The binder covers an exposed strand edge of sporulation protein YqfC, along with the loop that follows it, a neighbouring strand and one side of a helix. Every structure and binding outcome described here is computed rather than measured.

Target sequence: MKRWSRRLRQLAGGVLDLPQDVVLEVPRITMIGHLQMYIENHRGVLHFSEKELRLLLTNGQMIVSGEQLVIRAILPEEVLLEGRIGGVKFLETGPQSS

Starting minibinder, 88 residues: MRRAFRVFRDEDGRVRMVRVRGPRDEIDVSAIKEAVRRVLEESGLDPDKNLIIDIELRPGEIEISLFFLPPVDDEFVERLRRRIEALQ

A model of the two together, with the target as the first chain:
């Protein structure tokens, strides 16, 4: 079960012969339609409800809005989110530190 | 200009992937997701089966790759480009 996100990338990998920077350990989101979202390289869950998932990232936060959201699987740095996914927003940390 | 819209083709010349890259505060993932959903539905395709959206969050930048399964034609891509260009 620790390879569900890799299985998904393997399915898409046959179409990913194109250039991409896959060696970077940045936050990565894979969405399949409106119903599933895989999040990788996050730094923790800050908040979760049926309408919102908020994740800490290396350089900010990620906010997923929707309805009937369910965390179907969670690993140390991976989350499989299901439900009616409506929006995704990214917030950077420290827009005014000095 | 704020967004880079690039098209990647397979060996048959069909479009397998479209990539949108730009500053994080100028890229609205939800709006792009909705735009591609509409074009897929207009083309008789199912976003839940025919689309994978991959997002990489680089420092200050976001890169969205739209993978089409199966690949799409140029008319599809042109309609998608117009909808994305209409976003702010």
């Amino acid at each position: 079960m620790k390879r569900w996100s890799r299985r998904l990338r393997q399915l898409a990998g046959g179409v990913l012969d194109l250039p991409q920077d896959v060696v970077l350990e940045v936050p990565r989101i894979t969405m399949i339609g409106h119903l599933q979202m895989y999040i990788e390289n996050h730094r923790g869950v800050l908040h979760f409800s049926e309408k919102e998932l908020r994740l800490l990232l290396t350089n900010g936060q990620m906010i997923v809005s929707g309805e009937q959201l369910v965390i179907r699987a969670i690993l140390p740095e991976e989350v499989l989110l299901e439900g009616r996914i409506g929006g995704v927003k990214f917030l950077e940390t420290g827009p005014q530190s000095s | 200009m704020r967004r880079a819209f690039r098209v990647f083709r397979d060996e048959d010349g069909r479009v397998r992937m479209v990539r949108v890259r730009g500053p994080r505060d100028e890229i609205d993932v939800s709006a792009i997701k909705e735009a591609v959903r509409r074009v897929l539905e207009e083309s008789g395709l199912d976003p839940d089966k025919n689309l994978i959206i991959d997002i990489e969050l680089r420092p200050g930048e976001i890169e969205i790759s739209l993978f089409f399964l199966p690949p799409v034609d140029d008319e599809f891509v042109e309609r998608l480009r117009r909808r994305i260009e209409a976003l702010q």

The binder's third strand pairs with target P27, I29 and M31 through backbone hydrogen bonds. Each round edits the parent, the best design so far. Residues belong to the binder unless marked as the target's.

How does D48A+I62V affect the bound state, given that loop residue D48 hydrogen-bonds to the backbone of target H34 and fourth-strand I62 grazes target F90?

The bound state is predicted to be destabilised, so the parent stays. No reliable pose emerges. Losing the loop's hydrogen bond may matter, but the edits cannot be separated.

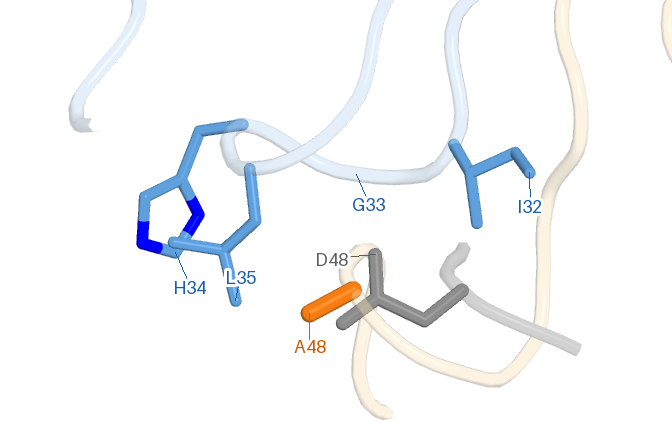
D48A beside target I32, G33, H34 and L35, with the old side chain gray, the new one orange and target residues blue. Only one of the repeated predictions is pictured each time, with dashes for its possible hydrogen bonds; a bond that most other predictions lack is treated as absent in the text.

Does E56I+F67V cost any binding, when third-strand E56 forms a salt bridge with target R28 and fourth-strand F67 rests on target L16?

No, predicted binding improves greatly, and this becomes the parent. I56 lies against target L18 and R28, while V67 meets target A12, V15 and L16. P47 gains a backbone bond to target G33, and R24 loses its salt bridge to target E92. Both new side chains are branched, suit strands and plausibly fit this largely nonpolar patch better.

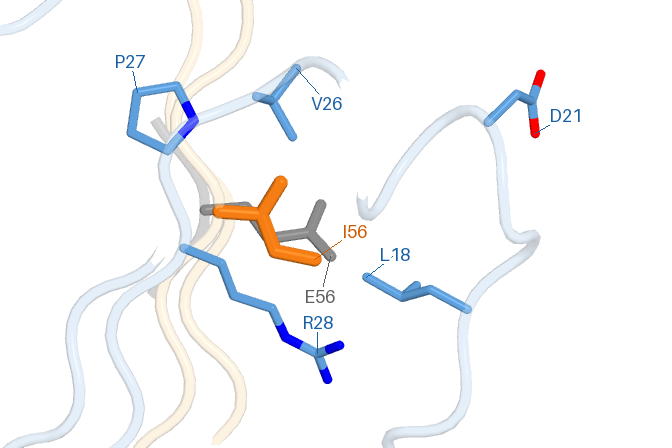
E56I near target L18, V26 and R28.

Would D48S+I52Y hurt binding, with D48 holding target H34 and L35, and third-strand I52 touching target L8?

Yes, it is predicted to hurt, and the parent stays. Y52 adds target T30 and I32, but S48 hardly reaches the target's loop. The lost hydrogen bonds may outweigh the added packing.

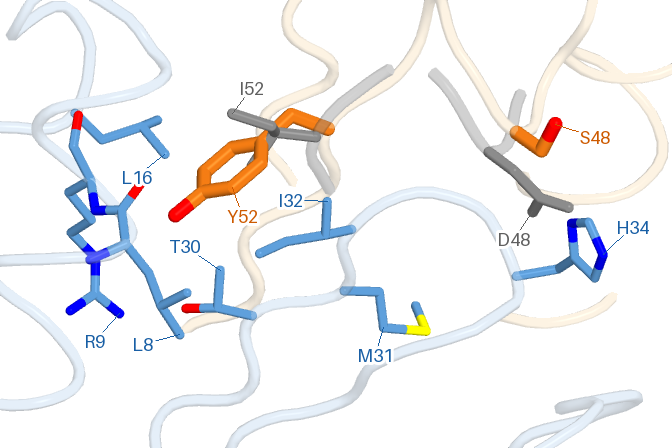
D48S+I52Y with target L8, T30, I32 and H34.

What does M17K+D48N do to the complex, where second-strand M17 contacts target V15 and D48 bonds to target H34?

The modelled complex is less stable, and the pair is dropped. K17 only brushes target V15. N48 keeps the bond to the backbone of target H34 but not to its side chain. Either loss could be responsible.

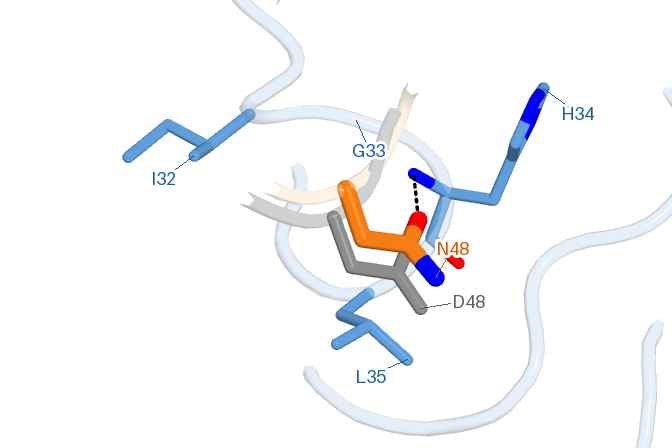
D48N beside target G33, H34 and L35.

Is there a price for R19M+L69F, when second-strand R19 skims target V15 and loop residue L69 skims target L11?

Yes, predicted binding falls, so neither is kept. M19 makes no lasting contact, and F69 settles on target V15. The binder shifts, losing its first helix's contacts with target V88 and F90, perhaps to accommodate the ring.

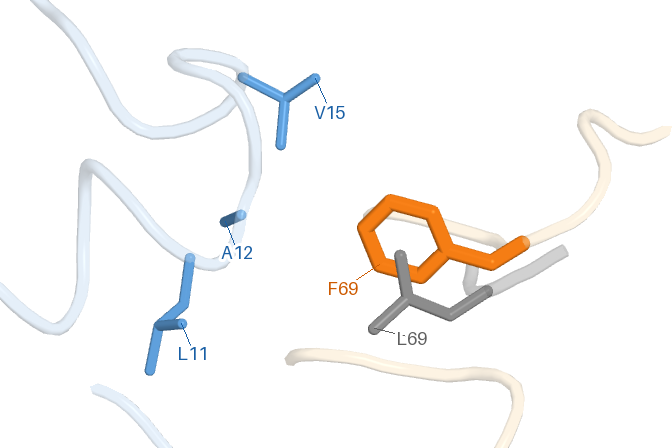
L69F near target L11, A12 and V15.

Would R16L+V67L weaken binding, given that second-strand R16 grazes target A12 and V15 while V67 sits against both and target L16?

Yes, weaker binding is expected, and the parent stands. L16 on the binder finds no steady partner, and L67 retains only target A12. Leucine's shape may suit this patch less than valine's.

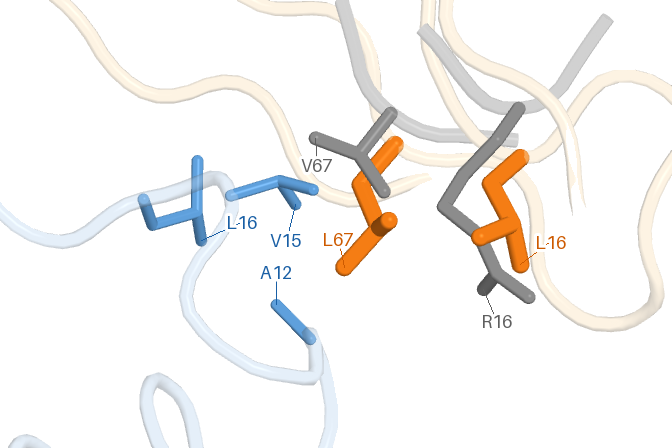
R16L+V67L with target A12, V15 and L16.

How does the bound state respond to R58Y+V67A, with third-strand R58 lightly touching target V22 and V26, and V67 covering target A12, V15 and L16?

Its predicted stability is about the same, and the parent is retained. Y58 just reaches target L18, and A67 just reaches target A12. The contacts do not explain why the lost packing costs so little.

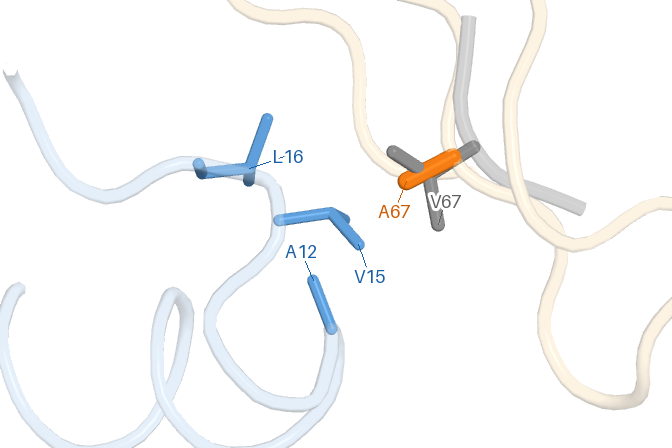
V67A facing target A12, V15 and L16.

Does I56A+V67L cost binding, where I56 lies on target L18 and R28, and V67 on target A12, V15 and L16?

Yes, the predicted loss is large, and both are discarded. A56 makes only glancing contacts, and L67 meets target L11 and A12. The earlier V67L round loses less, which suggests that isoleucine's bulk at 56 matters, though neither round isolates it.

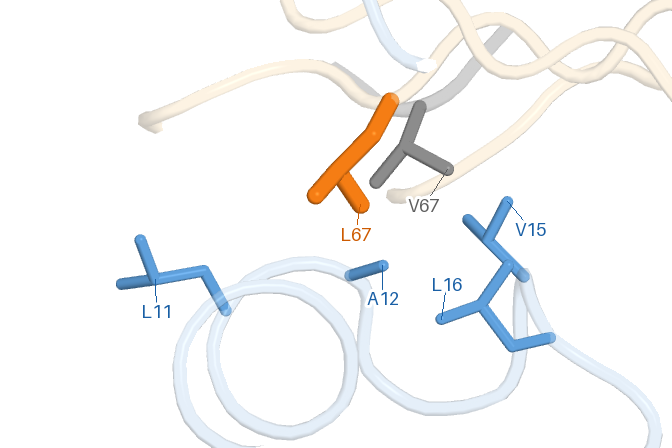
V67L near target L11, A12, V15 and L16.

Would R16K+I53M hurt, when R16 brushes target A12 and V15, and third-strand I53 pairs with and leans on target M31?

No real effect is predicted, so the parent continues. K16 contacts target V15, and M53 preserves both interactions with target M31. Another nonpolar side chain can apparently do the same job.

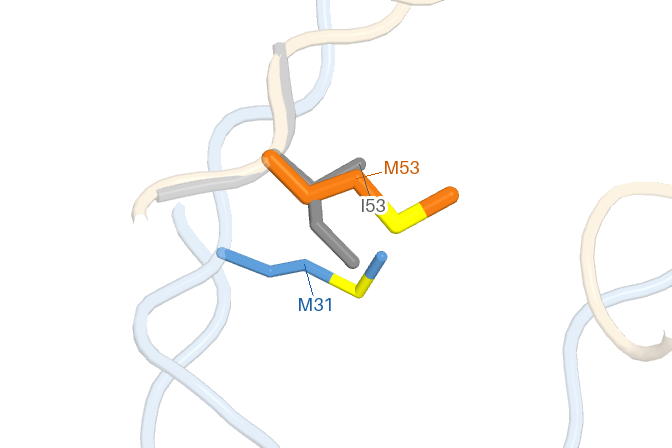
I53M against target M31.

What is the impact of D48L+I55E, given that D48 bonds to target H34, and I55, midway along the paired strand, bonds to and rests on target I29?

The bound state is predicted to be greatly destabilised, and the parent stays. There is no trustworthy pose to inspect. Burying a charge among nonpolar residues is a likely penalty, and leucine cannot supply aspartate's side-chain hydrogen bonds.

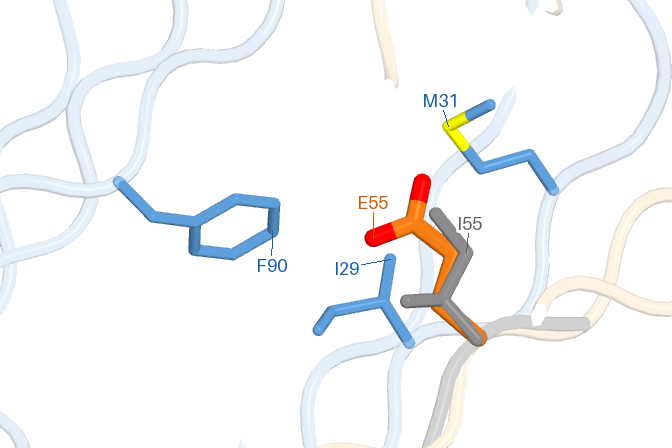
I55E laid onto the parent's pose, with target I29, M31 and F90.

Does R19V+L57M sacrifice binding, with R19 grazing target V15 and third-strand L57 nestled against target P27, I29 and F90?

No, predicted binding roughly holds, though the edits are not adopted. V19 has no stable contact, and M57 keeps the strand pairing but loses target I29. The binder shifts, and a new backbone bond from I27 to target V88 may offset lost first-helix contacts.

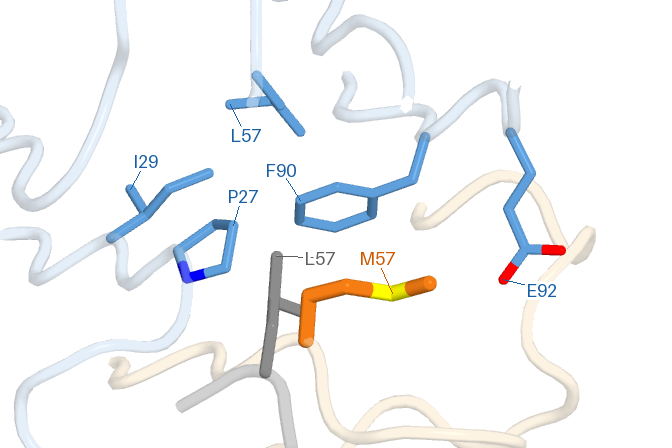
L57M among target P27, I29 and F90.

Would I52Y+I55W impair binding, where I52 touches target L8 and I55 pairs with target I29?

Yes, it is predicted to hurt badly, and neither is kept. No dependable pose appears. Two large rings may crowd the paired strand.

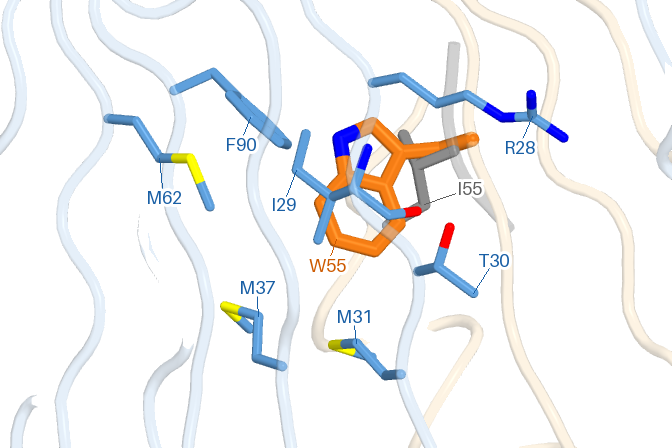
I55W laid onto the parent's pose, with target I29, M31, M37 and F90.

How does R19Y+I55W affect the complex, when R19 skims target V15 and I55 sits on target I29?

The computed complex is far less stable, so the parent remains. Y19 makes no steady contact. W55 keeps the backbone bond and touches target I29, M31, M37, V88 and F90, but the binder shifts, and V29 and S30 lose their holds on target F90 and V88. Tryptophan seems to gain contacts by displacing its surroundings.

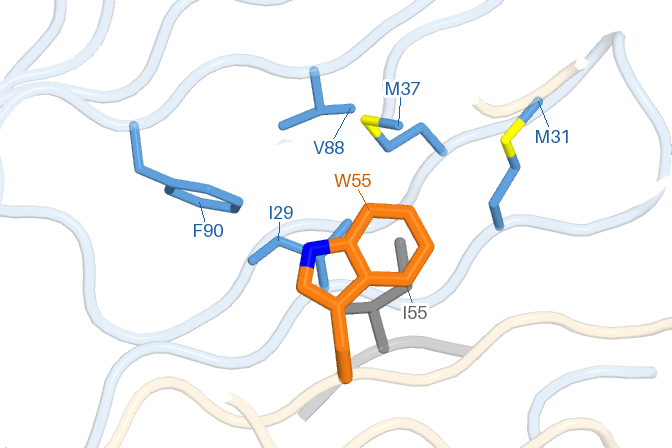
I55W among target I29, M31, M37, V88 and F90.

Does D48M+L57Y cost anything, given that D48 bonds to target H34 and L57 contacts target P27, I29 and F90?

Yes, predicted binding drops, and the pair is set aside. M48 touches target H34 and L35 without hydrogen bonding, while Y57 trades target I29 for target L57. Either the missing bonds or the altered packing could account for it.

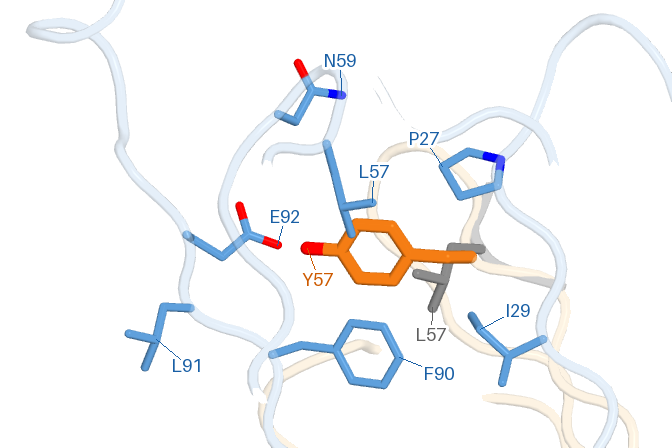
L57Y near target P27, I29, L57 and F90.

Would I32M+K33L in the first helix hurt, with I32 making no regular target contact and K33 lying on target M31?

No, it is predicted to help, and this becomes the parent. M32 still lacks a steady contact. L33 rests on target M31, and its backbone bonds to target H34. L51 replaces P47 as the backbone partner of target G33, a swap also seen in losing rounds. Leucine plausibly suits the nonpolar methionine better than lysine does, although M32 may contribute indirectly.

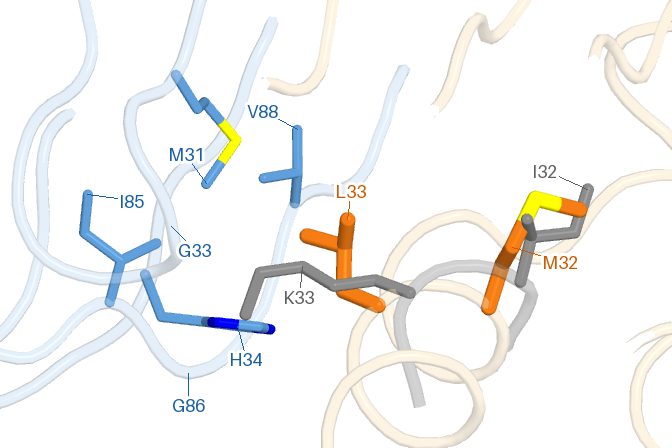
I32M+K33L with target M31, G33, H34 and V88.

What does R37F+D48N do to the bound state, where first-helix R37 touches target H34, and D48 bonds to that residue's backbone and contacts target L35?

The bound state is predicted to be stabilised, and both edits carry forward. F37 covers target G33 and H34, while N48 bonds to both the backbone and side chain of target H34. L33 loses its bond there. Since D48N also appears in a losing pair, any benefit from it may depend on neighbours such as F37.

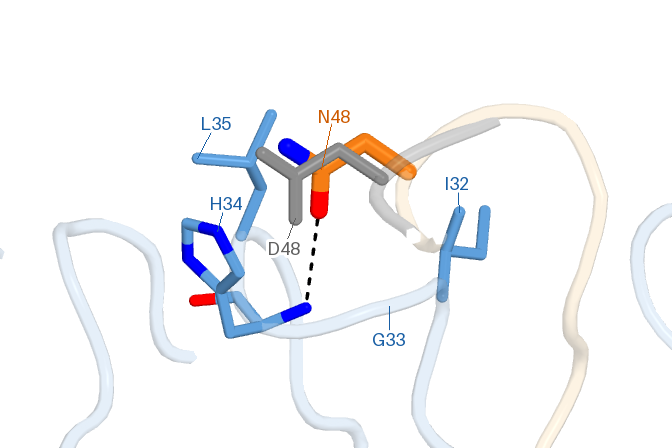
D48N with target I32, G33, H34 and L35.

Would I52A+L57M weaken binding, when I52 meets target L8 and A12, and L57 meets target P27, I29 and F90?

Yes, binding is expected to suffer, and the parent stays. A52 makes only faint contacts, M57 again loses target I29, and D54 loses its hydrogen bond to target T30. L57M is tolerated in an earlier pair, so suspicion leans toward the smaller side chain at 52.

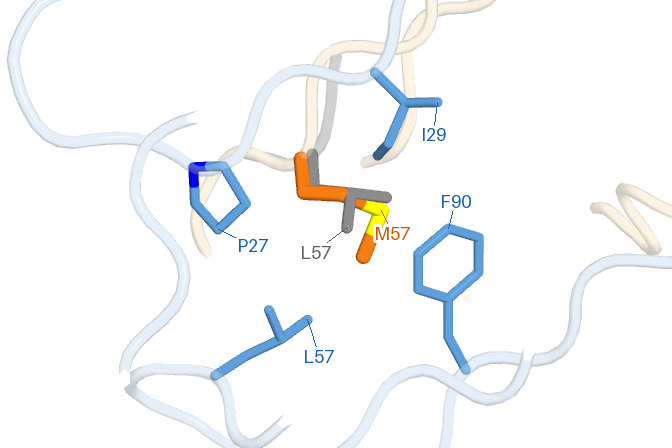
L57M beside target P27, I29, L57 and F90.

The best design overall carries I32M+K33L+R37F+D48N+E56I+F67V. It has a confidently modelled interface and is predicted to bind far better than the start.

Final sequence: MRRAFRVFRDEDGRVRMVRVRGPRDEIDVSAMLEAVFRVLEESGLDPNKNLIIDIILRPGEIEISLVFLPPVDDEFVERLRRRIEALQ

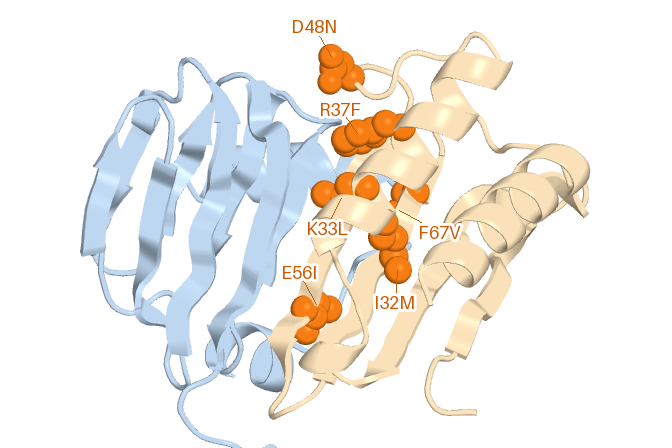
The final complex, with the target pale blue, the binder pale orange and side chains that differ from the start as orange spheres.

What does this target want from a binder?

The predictions favour a strand whose backbone at 51, 53, 55 and 57 pairs with target G33, M31, I29 and P27. Medium-sized nonpolar side chains line it: isoleucine at 52, 55 and 56, isoleucine or methionine at 53, and leucine at 57. D54 supplies polar links to target R28 and T30.

Around that strand, they favour valine at 67 against target A12, V15 and L16, leucine at 33 on target M31, and an aromatic ring at 37 with a hydrogen-bonding side chain at 48 around target H34. V29 and S30 hold target F90 and V88.

The predictions disfavour designs with a charge or a large ring at 55, alanine at 52 or 56, leucine at 67, or a small or nonpolar residue at 48. These preferences come from paired edits, so each remains an inference.